# Antibody Fv substitutions against a colicin/pyocin immunity protein

The target is a colicin immunity protein / pyocin immunity protein from Actinomycetes.

Target sequence: MSERERLIEIVQRLMDGDYSSEEEVDSLVAEFQGGVLDPAATELIFWSTDHFDHEPTAAEVVDRALSYSPIEL

Starting Fv, with each chain numbered sequentially: VH: EVQLVESGGGLVKPGGSLRLSCAASGFDFERAIMNWVRQAPGKGLEWVGRIRSKTFNYPTDYAAPVKGRFTISRDDSKNTLYLQMNSLKSEDTAVYYCTTIRRGLPTGELYYYWGQGTLVTVSS VL: QSVLTQPPSVSGAPGQRVTISCTGSSSNIGAGYNVYWYQQLPGTAPKLIIYGSNKRPSGVPDRFSASKSGPSASLAITGLQAEDEADYYCQSYDSSLNHRMVFGTGTKVTVL

Backbone model:
């Protein structure tokens, strides 16, 4: 399973509410955040309507998070 | 509680103009993407257009049959969405709804909210 | 202009199961976008009965269920009741149309 595919699976679980505890949510969020450079990556999941003009797919969330470009000096 | 209330519908002759309003409450309107959807009598739901939020600097998109004739705008200080309809045609006769997608409380799940609609009749 | 195709009508006797198909394409449902279902009683605004392709809002009976597979979605009503007689619409998004809302053609459910 590729890193992208793993991140999509994580995001899909979070979007679906496919977890049983707050500890499981925190673990999924930490794994997702650790796999991307976007410091606002979790907002793409939980505040998606502020970041997209439609309800995104899990793949769209991951691809947005992976395409983040830090500012170069 | 989320509420959307459309107003400004009525009878207008072909070629005329009408301005619809959608008053919003119960959510952060400034961050919301807003849609207009219409339904001609006895017909299905038809997307009219949308206006994106302040975050995107308010871009608009329109369905082909209304492009160039209809203008969507918003006033975030009044929590109000507008639809300016010019050069009206008989085929614009419909109930007009505003709708938005937001997270429902307390779960944060996504939900579509709809107003009750306002009737626009374009007739000689 | 409808992008999603539904049968114009379905019917069933009280207590029976009916299903409503919603056929899209690779740019909408087939791209993985969620499907929403609306019930519209005569003279009223559409009411959301399914979101997230298979989830019910609070207050919607569990005899309504939905699923999607590939470019298609389906709404099922079990234990059909007289008050279920209404028009039903599916809705999704379409990436080829700048992610605008796209609606199904609508299905009238008749209770015999």
């Amino acid at each position: 399973m590729s890193e992208r595919e793993r991140l999509i699976e994580i995001v899909q679980r979070l979007m679906d509410g496919d977890y049983s505890s707050e500890e499981e949510v925190d673990s999924l969020v930490a794994e997702f955040q650790g796999g991307v450079l976007d410091p606002a990556a979790t907002e793409l999941i939980f505040w998606s309507t502020d970041h997209f003009d439609h309800e995104p797919t899990a793949a769209e969330v991951v691809d947005r998070a992976l395409s983040y470009s830090p500012i170069e000096l | 509680e989320v509420q959307l209330v459309e107003s400004g519908g009525g009878l207008v002759k072909p070629g005329g103009s009408l301005r619809l309003s959608c008053a919003a409450s119960g959510f952060d309107f400034e961050r919301a993407i807003m849609n207009w959807v219409r339904q001609a009598p006895g017909k299905g739901l038809e997307w009219v257009g949308r206006i994106r939020s302040k975050t995107f600097n308010y871009p608009t998109d329109y369905a082909a049959p209304v492009k160039g004739r209809f203008t969507i705008s918003r006033d975030d200080s009044k929590n109000t969405l507008y639809l300016q309809m010019n050069s009206l045609k008989s085929e614009d006769t419909a109930v007009y709804y505003c709708t938005t997608i937001r997270r429902g409380l307390p779960t944060g799940e996504l939900y579509y909210y709809w107003g009750q609609g306002t009737l626009v009749t374009v007739s000689s | 202009q409808s992008v999603l195709t539904q049968p114009p009508s379905v019917s069933g006797a009280p207590g029976q199961r009916v299903t409503i198909s919603c056929t899209g394409s690779s740019s909408n449902i087939g791209a993985g976008y969620n499907v929403y279902w609306y019930q519209q009683l005569p003279g009223t605004a559409p009411k959301l009965i399914i979101y997230g392709s298979n989830k019910r809002p609070s207050g919607v009976p569990d005899r309504f269920s939905a699923s999607k597979s590939g470019p298609s979605a389906s709404l099922a009503i079990t234990g059909l009741q007289a008050e279920d007689e209404a028009d039903y619409y599916c809705q999704s998004y379409d990436s080829s149309l700048n992610h605008r809302m796209v609606f199904g053609t609508g299905t009238k459910v008749t209770v015999l």

Every structure and binding outcome described here is a computational prediction, not a measurement.

## Light Y93N

Light Y93N, in CDR-L3, is predicted to be harmless, leaving the design about level with the start. Tyr93 rests against target His54 and Glu55, whereas the smaller Asn only grazes Glu55. Heavy Arg50 also loses its salt bridge to target Asp53, and light Tyr33 loses some packing. New contacts from heavy Phe56 to target Asp53 and from heavy Ile101 to target Glu55 may compensate. The starting design is retained.

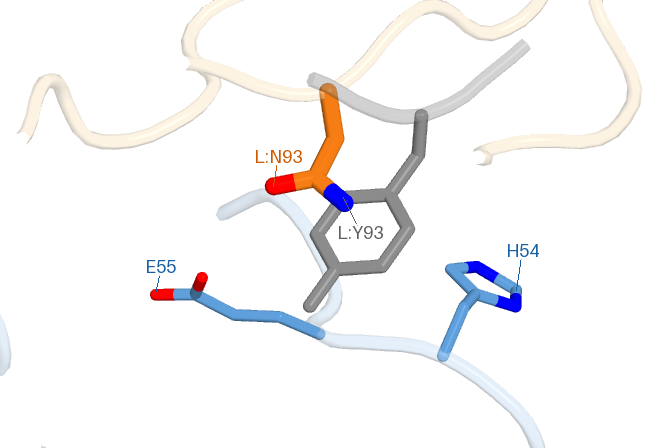
Light Y93N beside target His54 and Glu55, with the old side chain in gray, the new one in orange and target residues in blue. The close-ups each come from a single predicted structure, whose polar contacts are dashed; only those that persist from model to model count as bonds in the text.

## Light S53K

In CDR-L2, light S53K is predicted to be helpful. Ser53 has no consistent contact with the target, but the longer Lys reaches target Asp16 and lies against it. A positive charge plausibly suits this acidic spot, although no salt bridge appears. The gain comes despite heavy Arg103 losing a hydrogen bond to the backbone of target Phe46. This becomes the best design so far.

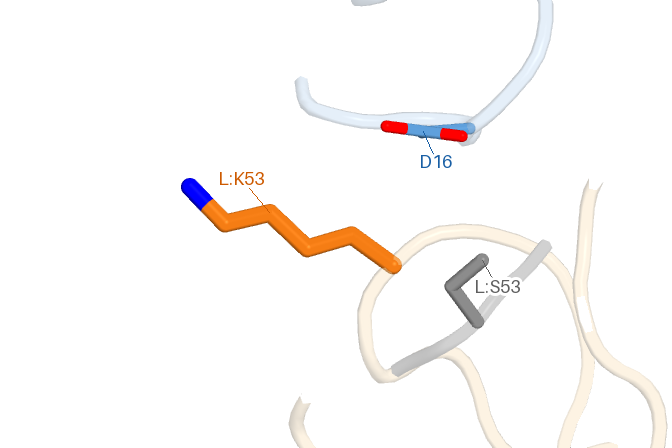
Light S53K near target Asp16, with the old binder laid onto the new pose.

## Heavy G104E

Heavy G104E is predicted to be harmful, and Gly stays. This CDR-H3 glycine only brushes target Trp47, and Glu finds no lasting partner. The contacts explain little; the loop may need glycine's flexibility, or the acidic target may disfavor another negative charge.

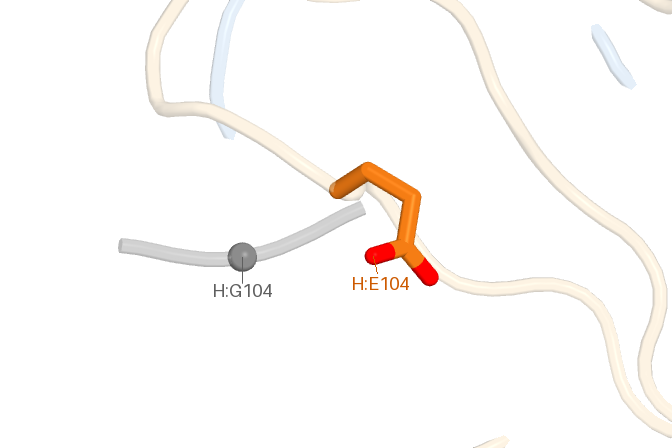
Heavy G104E, with the old binder laid onto the new pose and no target residue close enough to draw.

## Heavy R31Y

The prediction for heavy R31Y, in CDR-H1, is that it is harmful. Arg31 lies against target Trp47, forms a salt bridge with Asp50 and hydrogen-bonds through its own backbone to Thr49. Tyr keeps only faint contact with Thr49 and Asp50, suggesting that a neutral ring is a poor match beside this carboxylate. Arg is kept.

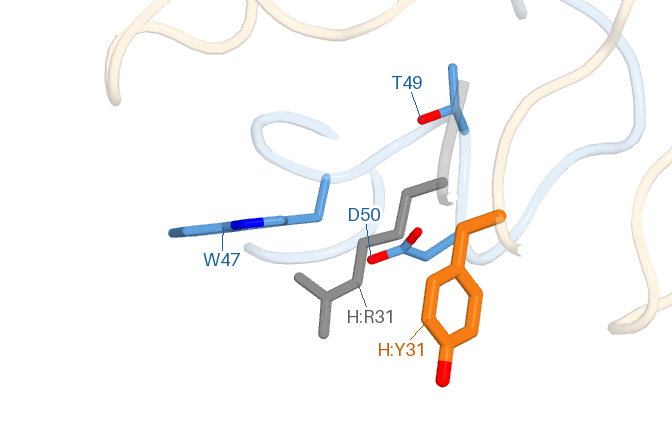
Heavy R31Y with target Trp47, Thr49 and Asp50.

## Light G52P

Placing proline in CDR-L2 with light G52P is predicted to be harmful, so it is not carried forward. Gly52 just reaches target Asp16, and Pro makes no stable contact. So little contact is lost that the cause may instead be proline's rigid backbone, directly beside light Lys53.

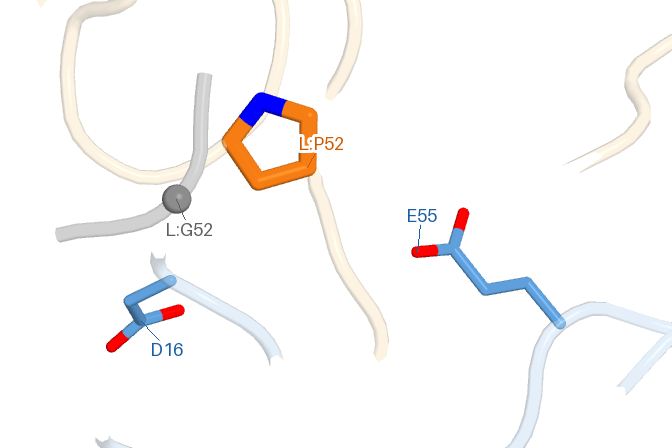
Light G52P near target Asp16 and Glu55.

## Heavy R31K

Heavy R31K is predicted to be harmless, with no clear difference from the best design so far, which keeps Arg. Lys gives up the arginine's contacts with target Trp47 and Thr49, and the salt bridge to Asp50 fades to a glancing touch. Since Tyr also loses these contacts but fares worse, a flexible, positive side chain may matter more at this CDR-H1 position than the exact bonds it makes.

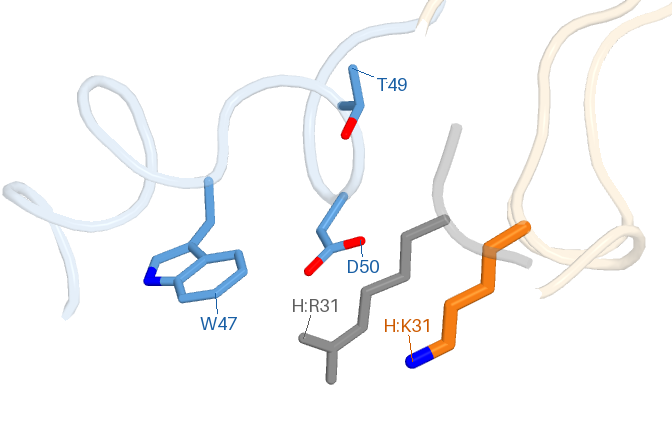
Heavy R31K with target Trp47, Thr49 and Asp50.

## Heavy F56L

In CDR-H2, heavy F56L is predicted to be harmful. The Phe ring lies across target His51, Phe52 and Asp53, while Leu holds on to none of them. Heavy Arg103 gains hydrogen bonds to the backbone of target Ile45 and Phe46, but these do not make up the difference. The patch seems to need a broad, flat side chain, and Phe stays.

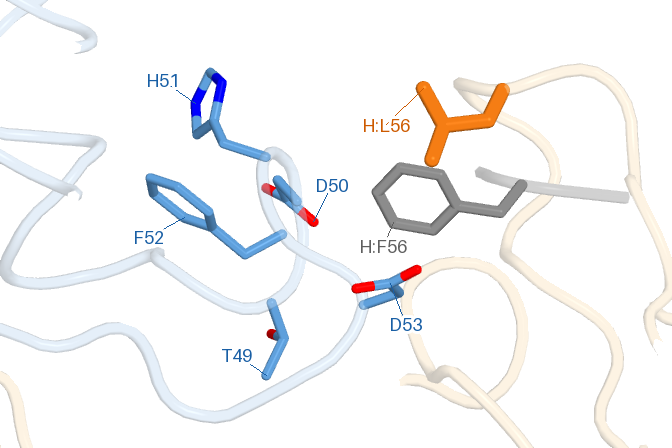
Heavy F56L beside target Thr49, Asp50, His51, Phe52 and Asp53.

## Light G32N

Light G32N is also predicted to be harmful and is dropped. Gly32, in CDR-L1, skims target Thr57, and Asn adds only a marginal contact with target Gln12. These contacts do not account for the result, though the loop may prefer a shape that glycine adopts more easily.

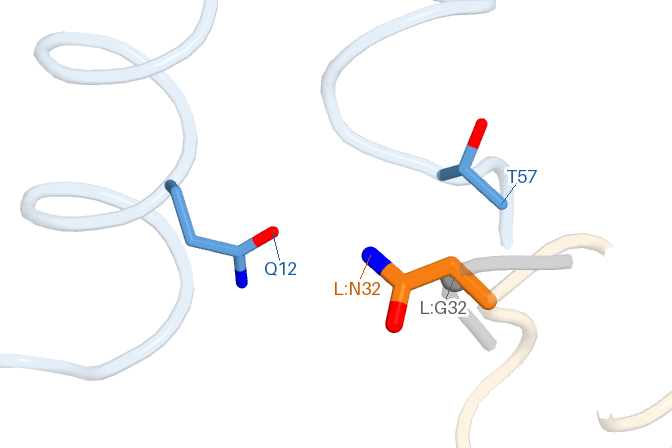
Light G32N near target Gln12 and Thr57.

## Heavy I33N

The CDR-H1 substitution heavy I33N is predicted to be harmful. Ile33 sits against target Asp53 and His54. Asn keeps the Asp53 contact and adds a hydrogen bond to the backbone of target Phe52, but loses His54. The new polar bond is apparently worth less than the nonpolar packing it replaces, so Ile remains.

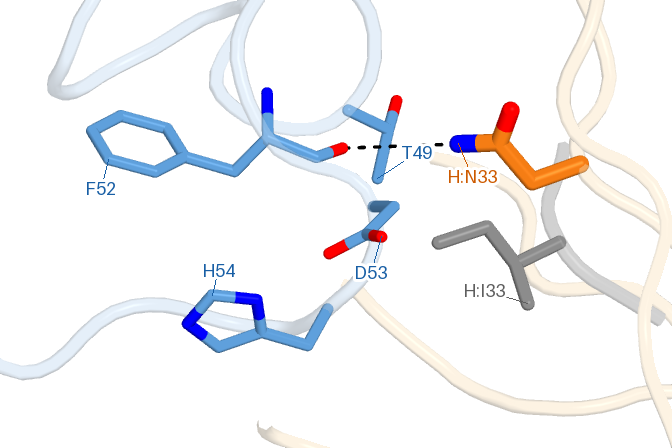
Heavy I33N with target Thr49, Phe52, Asp53 and His54.

## Light K55Y

Light K55Y, in CDR-L2, is predicted to be helpful. In the best design so far, Lys55 has only slight contact with target Asp16 and Gly17. Tyr settles against both of these and Tyr19, and it hydrogen-bonds to target Tyr19 and the backbone of Leu14. A ring carrying a hydroxyl probably suits this helix end and loop because it offers both surface and polar bonding.

Elsewhere, heavy Arg102 gains packing against target Trp47 and a salt bridge with Asp50, and heavy Arg103 pairs with target Glu55. Light Lys53 loses its contact with target Asp16. The best design so far now carries light S53K + K55Y.

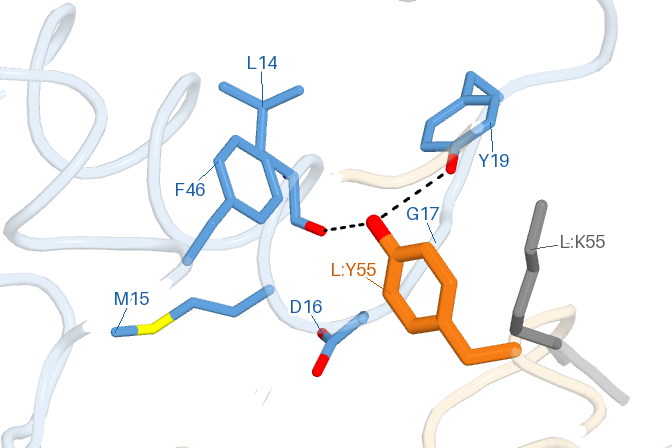
Light K55Y with target Leu14, Met15, Asp16, Gly17, Tyr19 and Phe46, with the old binder laid onto the new pose.

## Light Y33S

Shrinking a CDR-L1 side chain with light Y33S is predicted to be harmful. Tyr33 leans on target Thr57, which Ser hardly reaches. Light Asn34 and Tyr36 gain packing against target Glu55, but heavy Leu105 loses its contact with target Phe46. The ring's reach appears useful here, and Tyr is kept.

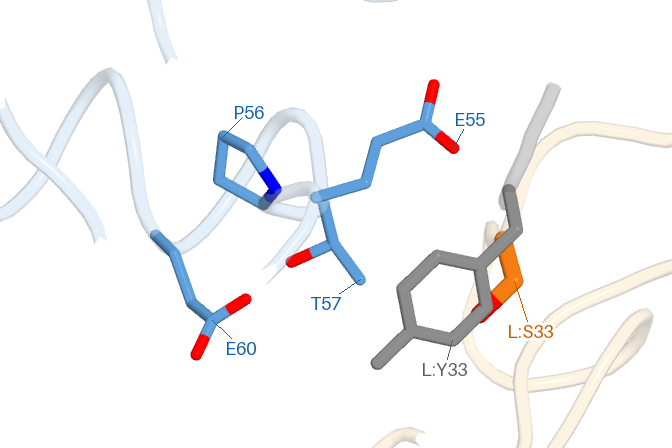
Light Y33S near target Glu55, Pro56, Thr57 and Glu60.

## Heavy R102Q

Heavy R102Q, in CDR-H3, is predicted to be harmful and is set aside. Neutral Gln retains neither the arginine's salt bridge with target Asp50 nor its packing against Trp47. Heavy Gly104, Leu105 and Pro106 also lose their contacts with target Phe46, which suggests that Arg102 helps position the loop in this pose.

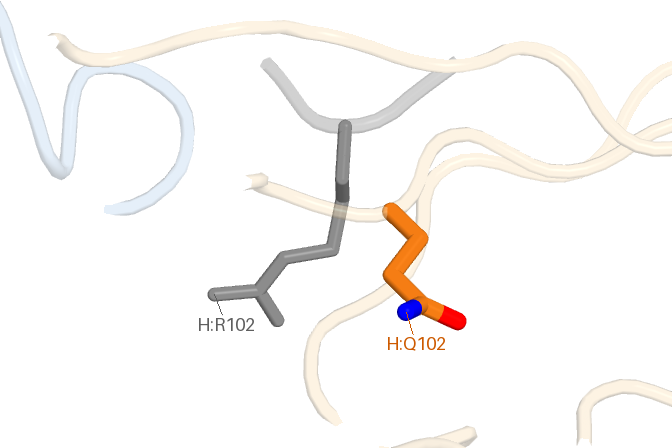
Heavy R102Q, with the old binder laid onto the new pose and no target residue close enough to draw.

## Heavy R102Y

At the same position, heavy R102Y is likewise predicted to be harmful. Tyr trades the contacts with target Trp47 and Asp50 for packing against Thr49. Heavy Gly104 and Leu105 again let go of target Phe46, and heavy Arg103 loses its salt bridge to target Glu55. Both neutral replacements fare worse, so the positive charge probably matters, and Arg stays.

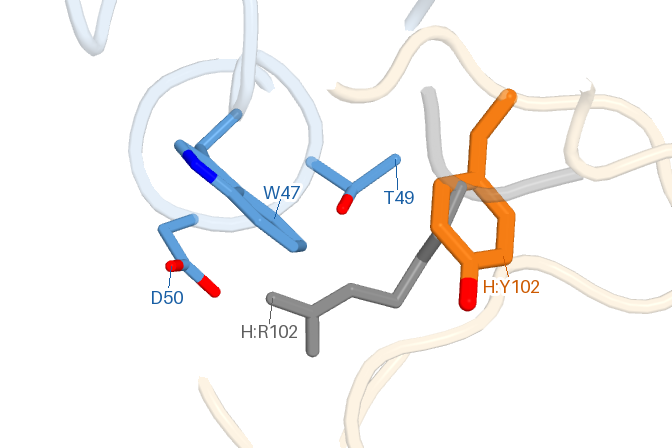
Heavy R102Y with target Trp47, Thr49 and Asp50.

## Heavy L105G

Heavy L105G, in CDR-H3, is predicted to be harmless, with little net change. Leu105 packs against target Phe46, whereas Gly uses its backbone to hydrogen-bond to the Phe46 backbone and to Trp47. Heavy Arg103 adds a backbone hydrogen bond to target Thr49. Meanwhile, heavy Gly104 and Pro106 lose target Phe46, and heavy Arg102 loses Trp47. The gains and losses seem to cancel, and the best design so far keeps Leu.

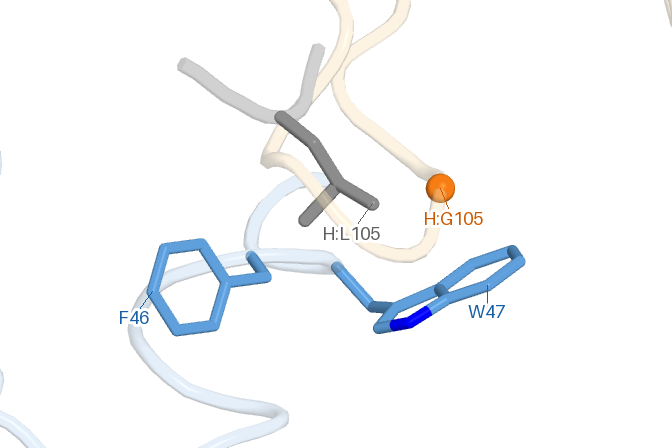
Heavy L105G with target Phe46 and Trp47, with the old binder laid onto the new pose.

## Heavy Y111L

In CDR-H3, heavy Y111L is predicted to be helpful and is carried forward. Tyr111 lies against target Trp47, and Leu makes no persistent contact, so direct packing cannot explain the gain. The pose shifts, however. Heavy Arg103 takes up contact with target Trp47 as heavy Arg102 loses it, heavy Phe56 extends to target Asp50, and heavy Ile101 meets target Thr49. Two salt bridges disappear, from heavy Arg31 to target Asp50 and from heavy Arg52 to target Asp53. Removing the ring may let the Fv seat more favorably.

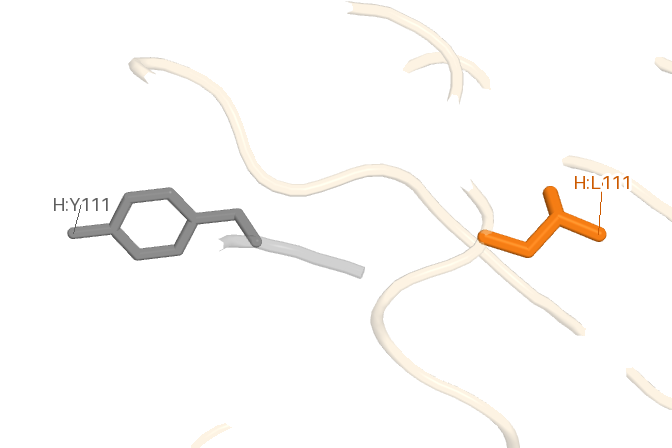
Heavy Y111L, with the old binder laid onto the new pose and no target residue close enough to draw.

## Light S53K + light K55Y + heavy Y111L

The best design overall combines these substitutions. It is predicted to be far better than the start, and its interface is modelled with confidence.

Final sequence: VH: EVQLVESGGGLVKPGGSLRLSCAASGFDFERAIMNWVRQAPGKGLEWVGRIRSKTFNYPTDYAAPVKGRFTISRDDSKNTLYLQMNSLKSEDTAVYYCTTIRRGLPTGELLYYWGQGTLVTVSS VL: QSVLTQPPSVSGAPGQRVTISCTGSSSNIGAGYNVYWYQQLPGTAPKLIIYGKNYRPSGVPDRFSASKSGPSASLAITGLQAEDEADYYCQSYDSSLNHRMVFGTGTKVTVL

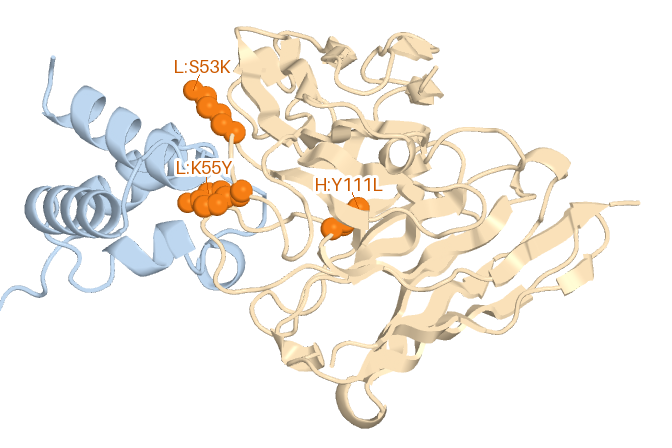
The final complex, with the target in pale blue, the binder in pale orange and side chains that differ from the start as orange spheres.

## What the target wants from a binder

Around target Leu14 to Tyr19, the predictions favor a CDR-L2 that combines packing with hydrogen bonds. Light Tyr55 supplies both, while the long, positive light Lys53 lies against target Asp16 and bonds to its backbone.

Around target Phe46 to Asp53, they favor positive charge near Asp50 and close packing on either side. Heavy Arg103 provides the salt bridge in the final pose, a role held earlier by heavy Arg31 and Arg102. Heavy Gly104 and Leu105 bond backbone to backbone with target Phe46, and heavy Pro106 rests against it. Nonpolar heavy Ile33 and Ile101 meet target Thr49, and the aromatic heavy Phe56 covers target Asp50 to Asp53. Farther along, target Glu55 and Thr57 are served by tyrosines: light Tyr33 packs against both, and light Tyr36 hydrogen-bonds to Glu55.

The predictions disfavor shrinking the rings at heavy 56 or light 33, Asn at heavy 33, and the neutral replacements tried at heavy 31 and 102. They also argue for keeping glycine at heavy 104, light 32 and light 52. Not every contact needs preserving: light 93 and heavy 105 tolerate smaller residues, and heavy 111 does better with Leu than with a ring that touches the target.